# Side-chain recognition between a nanobody and a ParE-like toxin

The target was a ParE-like toxin domain-containing protein.

Target sequence: MESRTTHSFRSAFAALPQEIQIRAQRAYHLFREDPGHPSLRFKKVAGLEKLYSVRIGLGYRALGVLEGSTIIWFWIGSHADYDRLI

Starting nanobody, numbered sequentially rather than by an antibody scheme: QVQLQESGGGLVQAGGSLRLSCAASGRTDGVYIMGWFRQAPGKEREFVAAVLLILGTTYYADSVKGRFTISRDNAKNTVFLQMNSLKPEDTAVYYCAGGGRLYFSSSTEAVDYWGKGTQVTVSS

Here is the predicted structure of the unmutated complex.
């Protein structure tokens, strides 16, 4: 499974606290090696076809769209922002 | 801080076609879904169609399925509604809708931004 990011994802990432940026980078690398790793909690978002989430930690998550064999990460934010999104 | 501008409305005979456009401008980086609602005189505003901009996933009301097609441009800030086989019952003001959620339901509660509306009139 290939992994890519959008411009909006990279903008949101750059605005995060540095500690969250570091954790997001680690989660991104781990995802590329083992998307099934338990710490990621990589799972389909219920009711939305092709939409997936991963856990960043410290109350943060990222969202991606699966298109073919590529996941495109388009959103990253706090759990509170995630609840408003869903 | 998001403006939605509709175009393409007008008068058309039953069986005819129209193509509506809606352009989003302003701070659109948080708009994840765009679509169309319509309101006939004396009725509540009802869902017509939507597209989840990053996914391309489309949703349609049962009353328009098979006749209407929603699509988006490559920049993902303009959506189109191709309306074919139009019926007098399709007569309404069509409103472009946008939101920061990842879905619209049949209700208007998930809509964050509305266009001003464009009139579609289908004559027999």
């Amino acid at each position: 499974m290939e992994s890519r990011t959008t411009h909006s994802f990279r903008s949101a990432f750059a605005a995060l606290p540095q500690e969250i940026q570091i954790r997001a980078q680690r989660a991104y690398h781990l995802f590329r090696e083992d998307p099934g790793h338990p710490s990621l909690r990589f799972k389909k978002v219920a009711g939305l076809e092709k939409l997936y989430s991963v856990r960043i930690g410290l109350g943060y998550r990222a969202l991606g769209v699966l298109e073919g064999s590529t996941i495109i990460w388009f959103w990253i934010g706090s759990h509170a922002d995630y609840d408003r999104l869903i | 801080q998001v403006q939605l501008q509709e175009s393409g409305g007008g008068l058309v005979q039953a069986g005819g076609s129209l193509r509506l456009s809606c352009a989003a401008s302003g701070r659109t980086d948080g708009v994840y879904i765009m679509g169309w609602f319509r309101q006939a005189p004396g009725k509540e505003r009802e869902f017509v169609a939507a597209v989840l901009l990053i996914l391309g996933t489309t949703y349609y009301a049962d009353s328009v399925k098979g006749r209407f097609t929603i699509s988006r441009d490559n920049a993902k800030n303009t959506v189109f509604l191709q309306m074919n086989s139009l019926k007098p019952e399709d007569t309404a003001v069509y409103y472009c809708a946008g939101g920061g959620r990842l879905y619209f339901s049949s209700s208007t509660e998930a809509v964050d931004y509305w266009g001003k509306g464009t009139q579609v009139t289908v004559s027999s």

All structures and binding outcomes described here were predicted by computation, not measured.

## 1. R101W

The first candidate placed tryptophan at the binder's R101, a CDR3 residue resting against target L85. The calculation disfavored it. No reliable pose emerged, suggesting that a bulky ring could not substitute for the flexible, charged arginine.

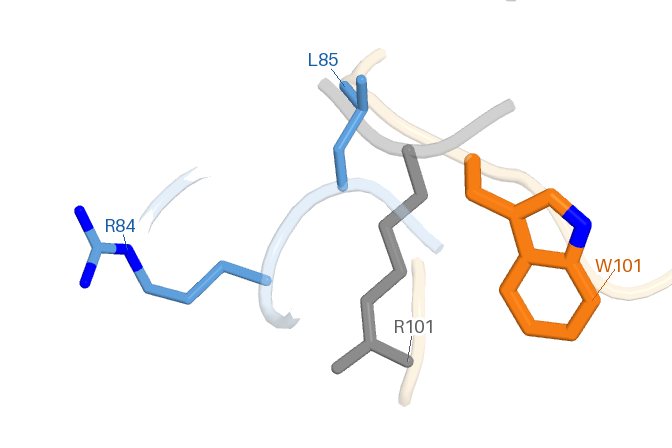
R101W overlaid on the earlier pose near target R84 and L85, with the old side chain gray, the new orange and target residues blue. Throughout, dashed lines are the polar contacts of just the one model drawn; some don't hold up in repeat predictions, and the text doesn't count them.

## 2. R101D

Aspartate next replaced the same arginine beside target L85. This mutation was also disfavored, and the binding mode was uncertain. Either charge reversal or the shorter reach may have been responsible.

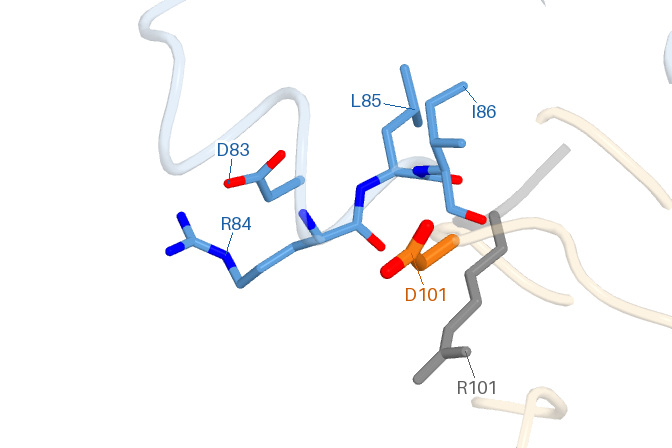
R101D superimposed on the earlier pose, with target D83, R84, L85 and I86.

## 3. G100T

G100 in CDR3, which only grazed target L85, became threonine. The calculation was essentially indifferent, so the incumbent stayed. Threonine brushed target R84 and L85, apparently tolerated but adding little.

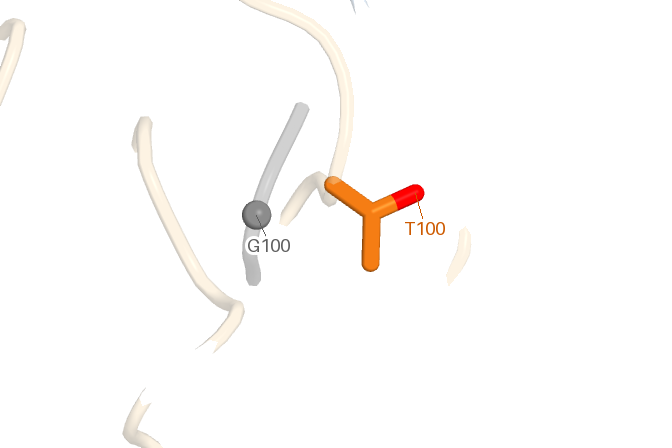
G100T, with no target residue near enough to draw.

## 4. L55N

In CDR2, L55 lay against target V65 and was changed to asparagine. The calculation favored this candidate, which became the incumbent.

In a shifted pose, N55 hydrogen-bonded to the backbone of target E49 and contacted target L51, as did binder I54. Binder D29 and Y32 gained hydrogen bonds to target H7 and the F74 backbone, respectively. Binder L102 lost target F74, and binder Y103 lost its bond to the target I86 backbone. The amide probably helped by pairing with a backbone group that leucine could not satisfy.

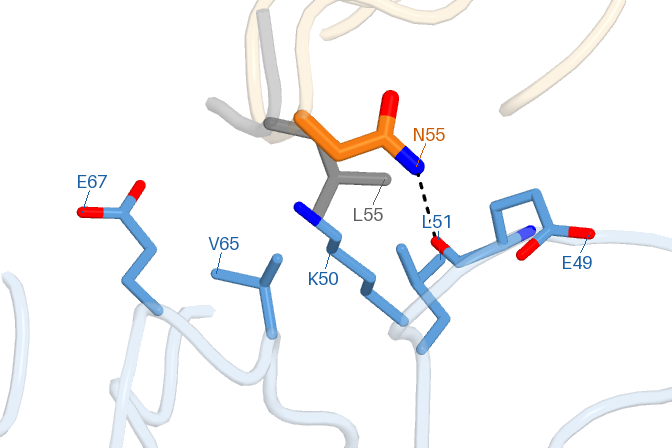
L55N among target E49, K50, L51, V65 and E67.

## 5. L52F/T57K/Y103V

Three binder residues changed together: L52 and T57 in CDR2, which skimmed target L48 and E49 respectively, and Y103 in CDR3, which leaned on target I86. The outcome was about level, and the incumbent was retained.

The pose was different, with F52 against target F74 and L85, K57 hydrogen-bonded to the target R84 backbone, and V103 lacking a steady partner. New contacts may simply have offset lost ones.

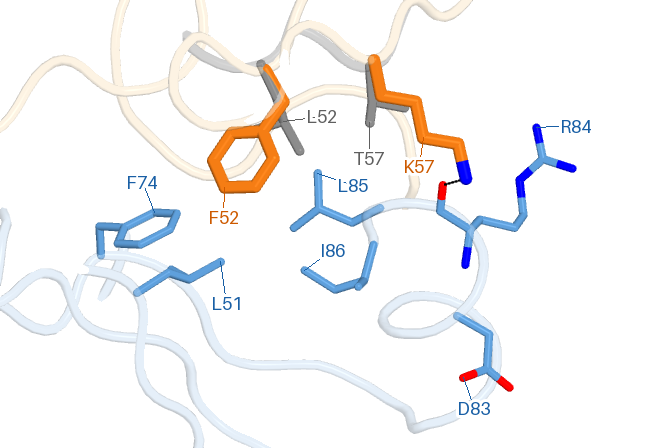
L52F/T57K near target F74, R84 and L85, with the old binder overlaid on the new pose.

## 6. R101G

Binder R101, now only lightly touching target R84 and L85, was reduced to glycine. The candidate was strongly disfavored and could not be placed reliably. Such faint contacts did not explain the penalty. Since tryptophan and aspartate also fared poorly, arginine may have supported the loop's shape or charge balance.

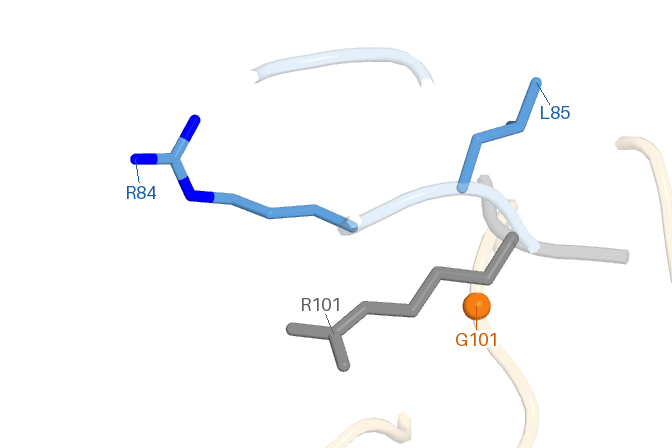
R101G on the earlier pose, beside target R84 and L85.

## 7. D29E/G100L/R101E

This candidate altered D29 in CDR1, which hydrogen-bonded to target H7 and S8, along with binder G100 and R101 at the fringe of target L85. The calculation strongly disfavored it, yielding no dependable pose. Losing arginine was a plausible cause, although the three effects could not be separated.

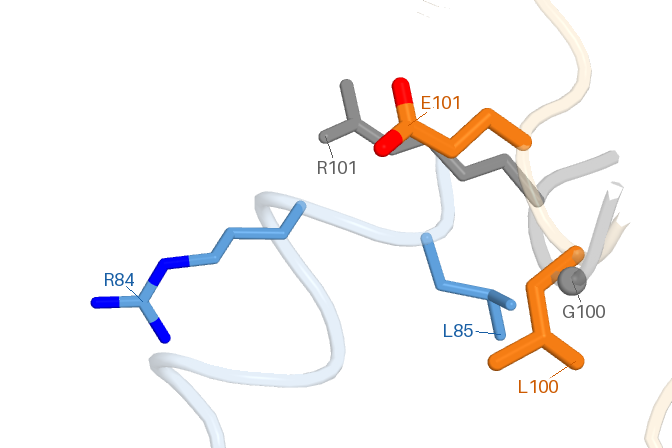
G100L/R101E overlaid on the earlier pose near target R84 and L85.

## 8. I54D

Aspartate replaced I54, a CDR2 residue nestled against target L51 and F74. It was heavily disfavored, and no clear binding mode remained. Burying a carboxylate against these nonpolar side chains would likely strip away its water without supplying a polar partner.

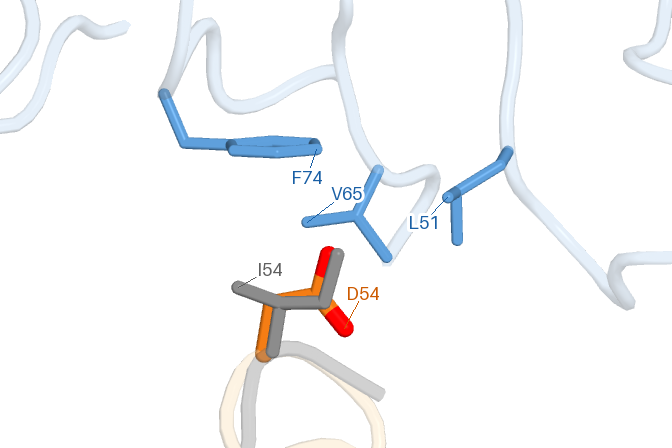
I54D on the earlier pose, facing target L51, V65 and F74.

## 9. L52K

Binder L52, in marginal contact with target L48, became lysine. The calculation disfavored the mutation and left the pose unsettled. A full positive charge may have been poorly accommodated beside the target's leucine.

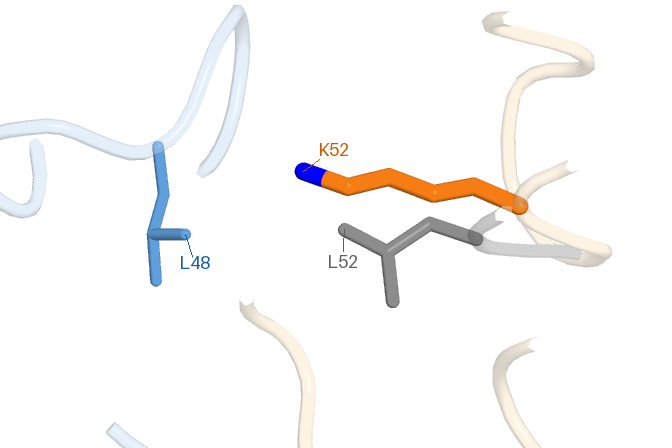
L52K next to target L48.

## 10. N55L/G100E/R101G

Binder N55, which engaged target L51 and the E49 backbone, reverted to leucine, while binder G100 and R101 changed at the edge of target L85. This combination was strongly disfavored and gave no trustworthy pose. Leucine at 55 and glycine at 101 had each fared worse separately, whereas the glutamate's contribution was unknown.

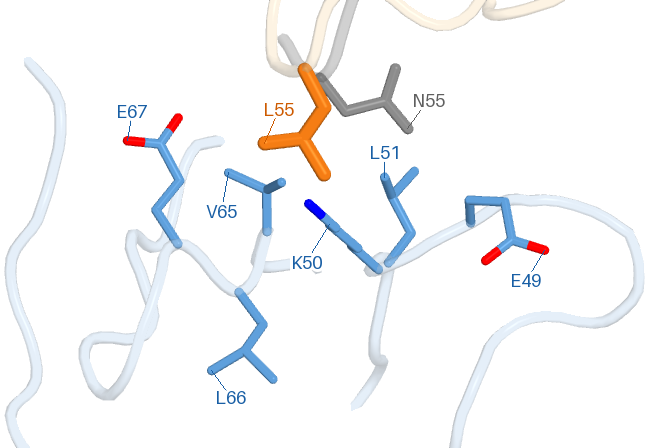
N55L superimposed on the earlier pose near target E49, L51 and V65.

## 11. D29S/Y32N/Y103I

Binder D29 had hydrogen-bonded to target H7 and S8, and binder Y103 had rested on target I86. Y32 in CDR1 had covered target F74 and L85 while bonding to the F74 backbone. Shrinking all three was disfavored by the calculation. The pose became uncertain, perhaps because two aromatic surfaces were removed at once.

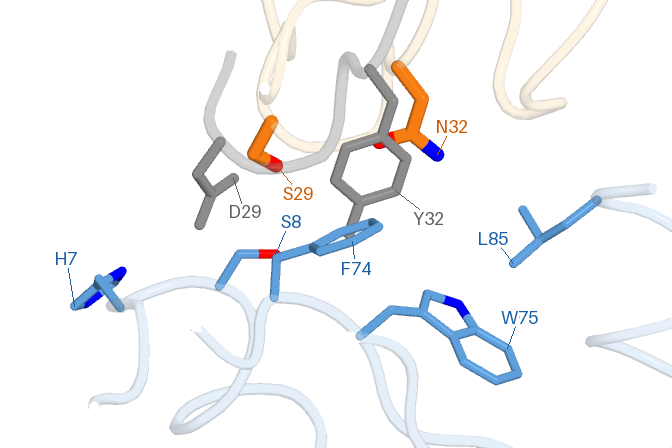
D29S/Y32N with target H7, S8, F74, W75 and L85.

## 12. Y32Q

Binder Y32 alone was changed to glutamine, at its site against target F74 and L85. The calculation disfavored this exchange.

Q32 still met target F74 but lost the backbone hydrogen bond and the L85 contact. Binder I54 and N55 traded target L51 for V65, binder D29 lost its bond to target H7, and binder R101 gained one to the target R84 backbone. Tyrosine's ring was probably better shaped to span two hydrophobic residues.

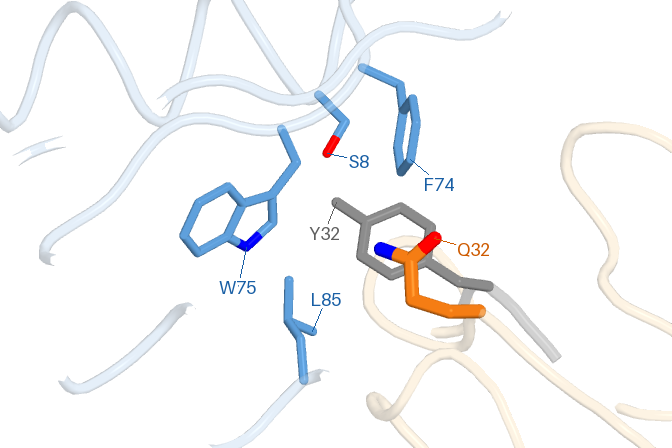
Y32Q beside target S8, F74, W75 and L85.

## 13. G99M/G100T/F104P

Three CDR3 positions were mutated: G100 grazed target L85, while G99 and F104 had no lasting target contact. Strongly favored by the calculation, this candidate became the incumbent.

The new residues touched the target no more than the old. However, binder I54 gained target V65 and binder L102 gained target L51 and F74, although the CDR1 hydrogen bonds to target H7 and F74 disappeared. Replacing two glycines and adding proline may have stiffened CDR3 in a shape suited to packing. No single mutation could be credited, and G100T alone had earlier been neutral.

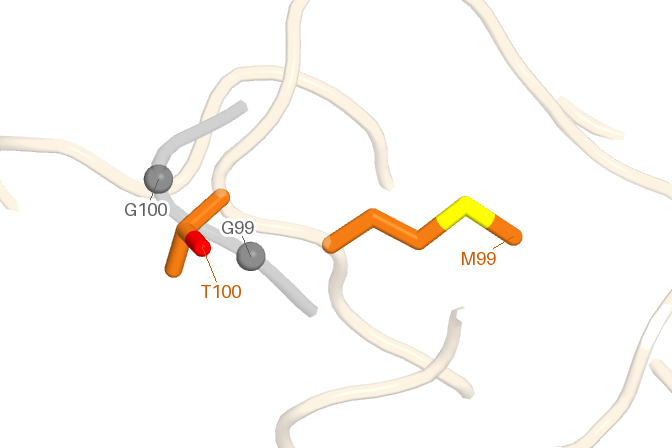
G99M/G100T, with no target residue within drawing range.

## 14. N55K

Lysine replaced binder N55, the partner of target L51 and the E49 backbone. The calculation strongly disfavored it and found no convincing pose. Despite nearby target glutamates, the site seemed to suit a short, neutral amide better than a long cation.

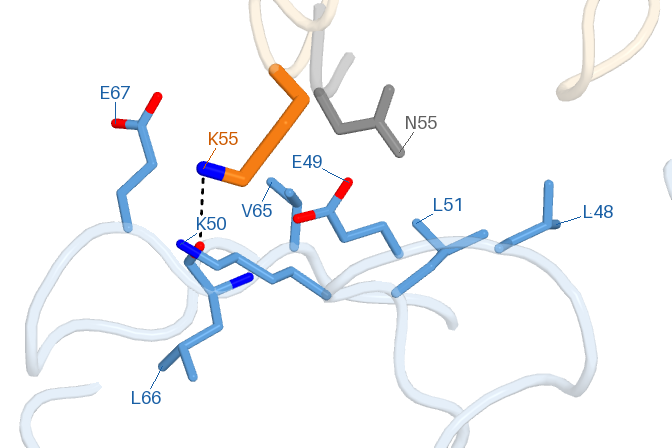
N55K near target E49, K50, L51 and E67.

## 15. D29P/L102Y/Y103W

Binder D29 now merely brushed target S8. Binder L102 sat against target L51, F74 and L85, sharing a backbone hydrogen bond with the last, while binder Y103 contacted target L48 and I86 and bonded to the A46 backbone. Mutating all three was heavily disfavored, with no reliable placement. Larger rings may have crowded the interface, though proline could also have distorted CDR1.

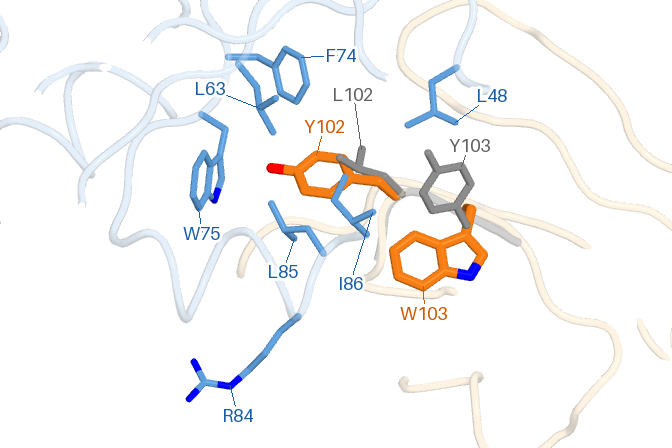
L102Y/Y103W on the earlier pose, near target L48, F74, L85 and I86.

## 16. Y32I/T57N/Y103W

These mutations replaced binder Y32 on target F74 and L85, binder T57 at the margin of target E49, and binder Y103 against target A46, L48 and I86. The calculation strongly disfavored the set, and the pose was unresolved. Disturbing both tyrosines offered a likely, but untested, explanation.

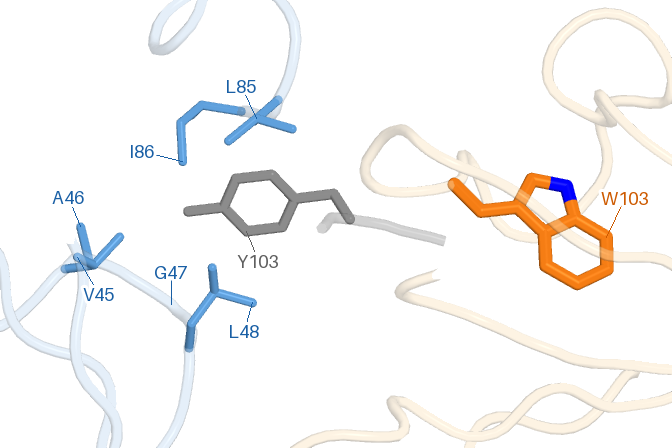
Y103W overlaid on the earlier pose beside target A46, L48, L85 and I86.

## 17. L52H

Histidine replaced binder L52, which still only skimmed target L48. The mutation was strongly favored and was carried forward. H52 touched target L48 and L51 only lightly, so contacts did not explain the gain. A compact, polar, mostly uncharged ring may have suited this edge better than leucine or lysine.

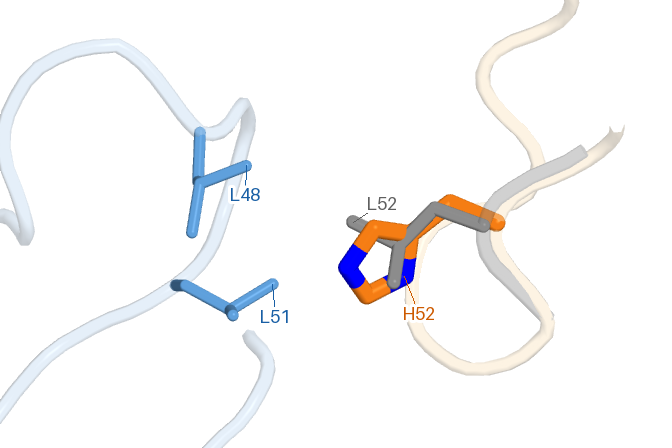
L52H beside target L48 and L51.

## The resulting design and the target's preferences

The best design carried L52H/L55N/G99M/G100T/F104P. It was strongly favored over the starting nanobody, and its interface was predicted with confidence.

Final sequence: QVQLQESGGGLVQAGGSLRLSCAASGRTDGVYIMGWFRQAPGKEREFVAAVHLINGTTYYADSVKGRFTISRDNAKNTVFLQMNSLKPEDTAVYYCAGMTRLYPSSSTEAVDYWGKGTQVTVSS

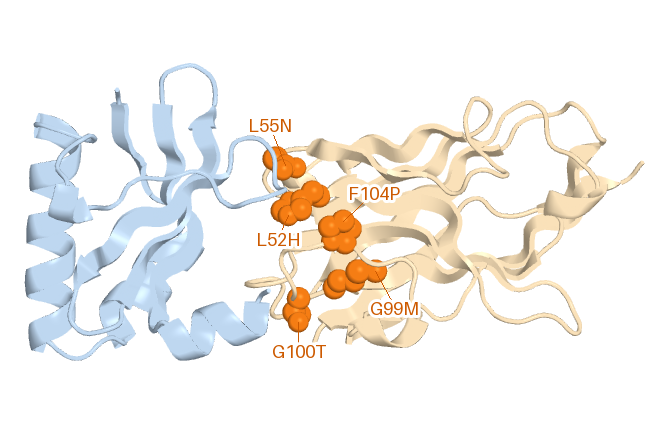
The final complex, with the target pale blue, the binder pale orange and side chains differing from the start as orange spheres.

The predictions favored a binder that covered the target's hydrophobic surface and hydrogen-bonded to the adjoining backbone. Coverage came from aromatic Y32 on target F74 and L85, aliphatic I54 on target L51, V65 and F74, and aliphatic L102 on target F74 and L85. Binder Y103 extended it over target A46, L48 and I86. The binder's small polar N55, L102 main chain and Y103 bonded to the target backbone at E49, L85 and A46, respectively.

Around that core, the predictions favored histidine at binder position 52, arginine at 101 and the M99/T100/P104 combination, despite little direct contact. They argued against aspartate at 54, lysine at 52 or 55, glutamine at 32 and every replacement tried for R101. Larger rings at 102 and 103 were also disfavored, though only ever tested alongside other mutations.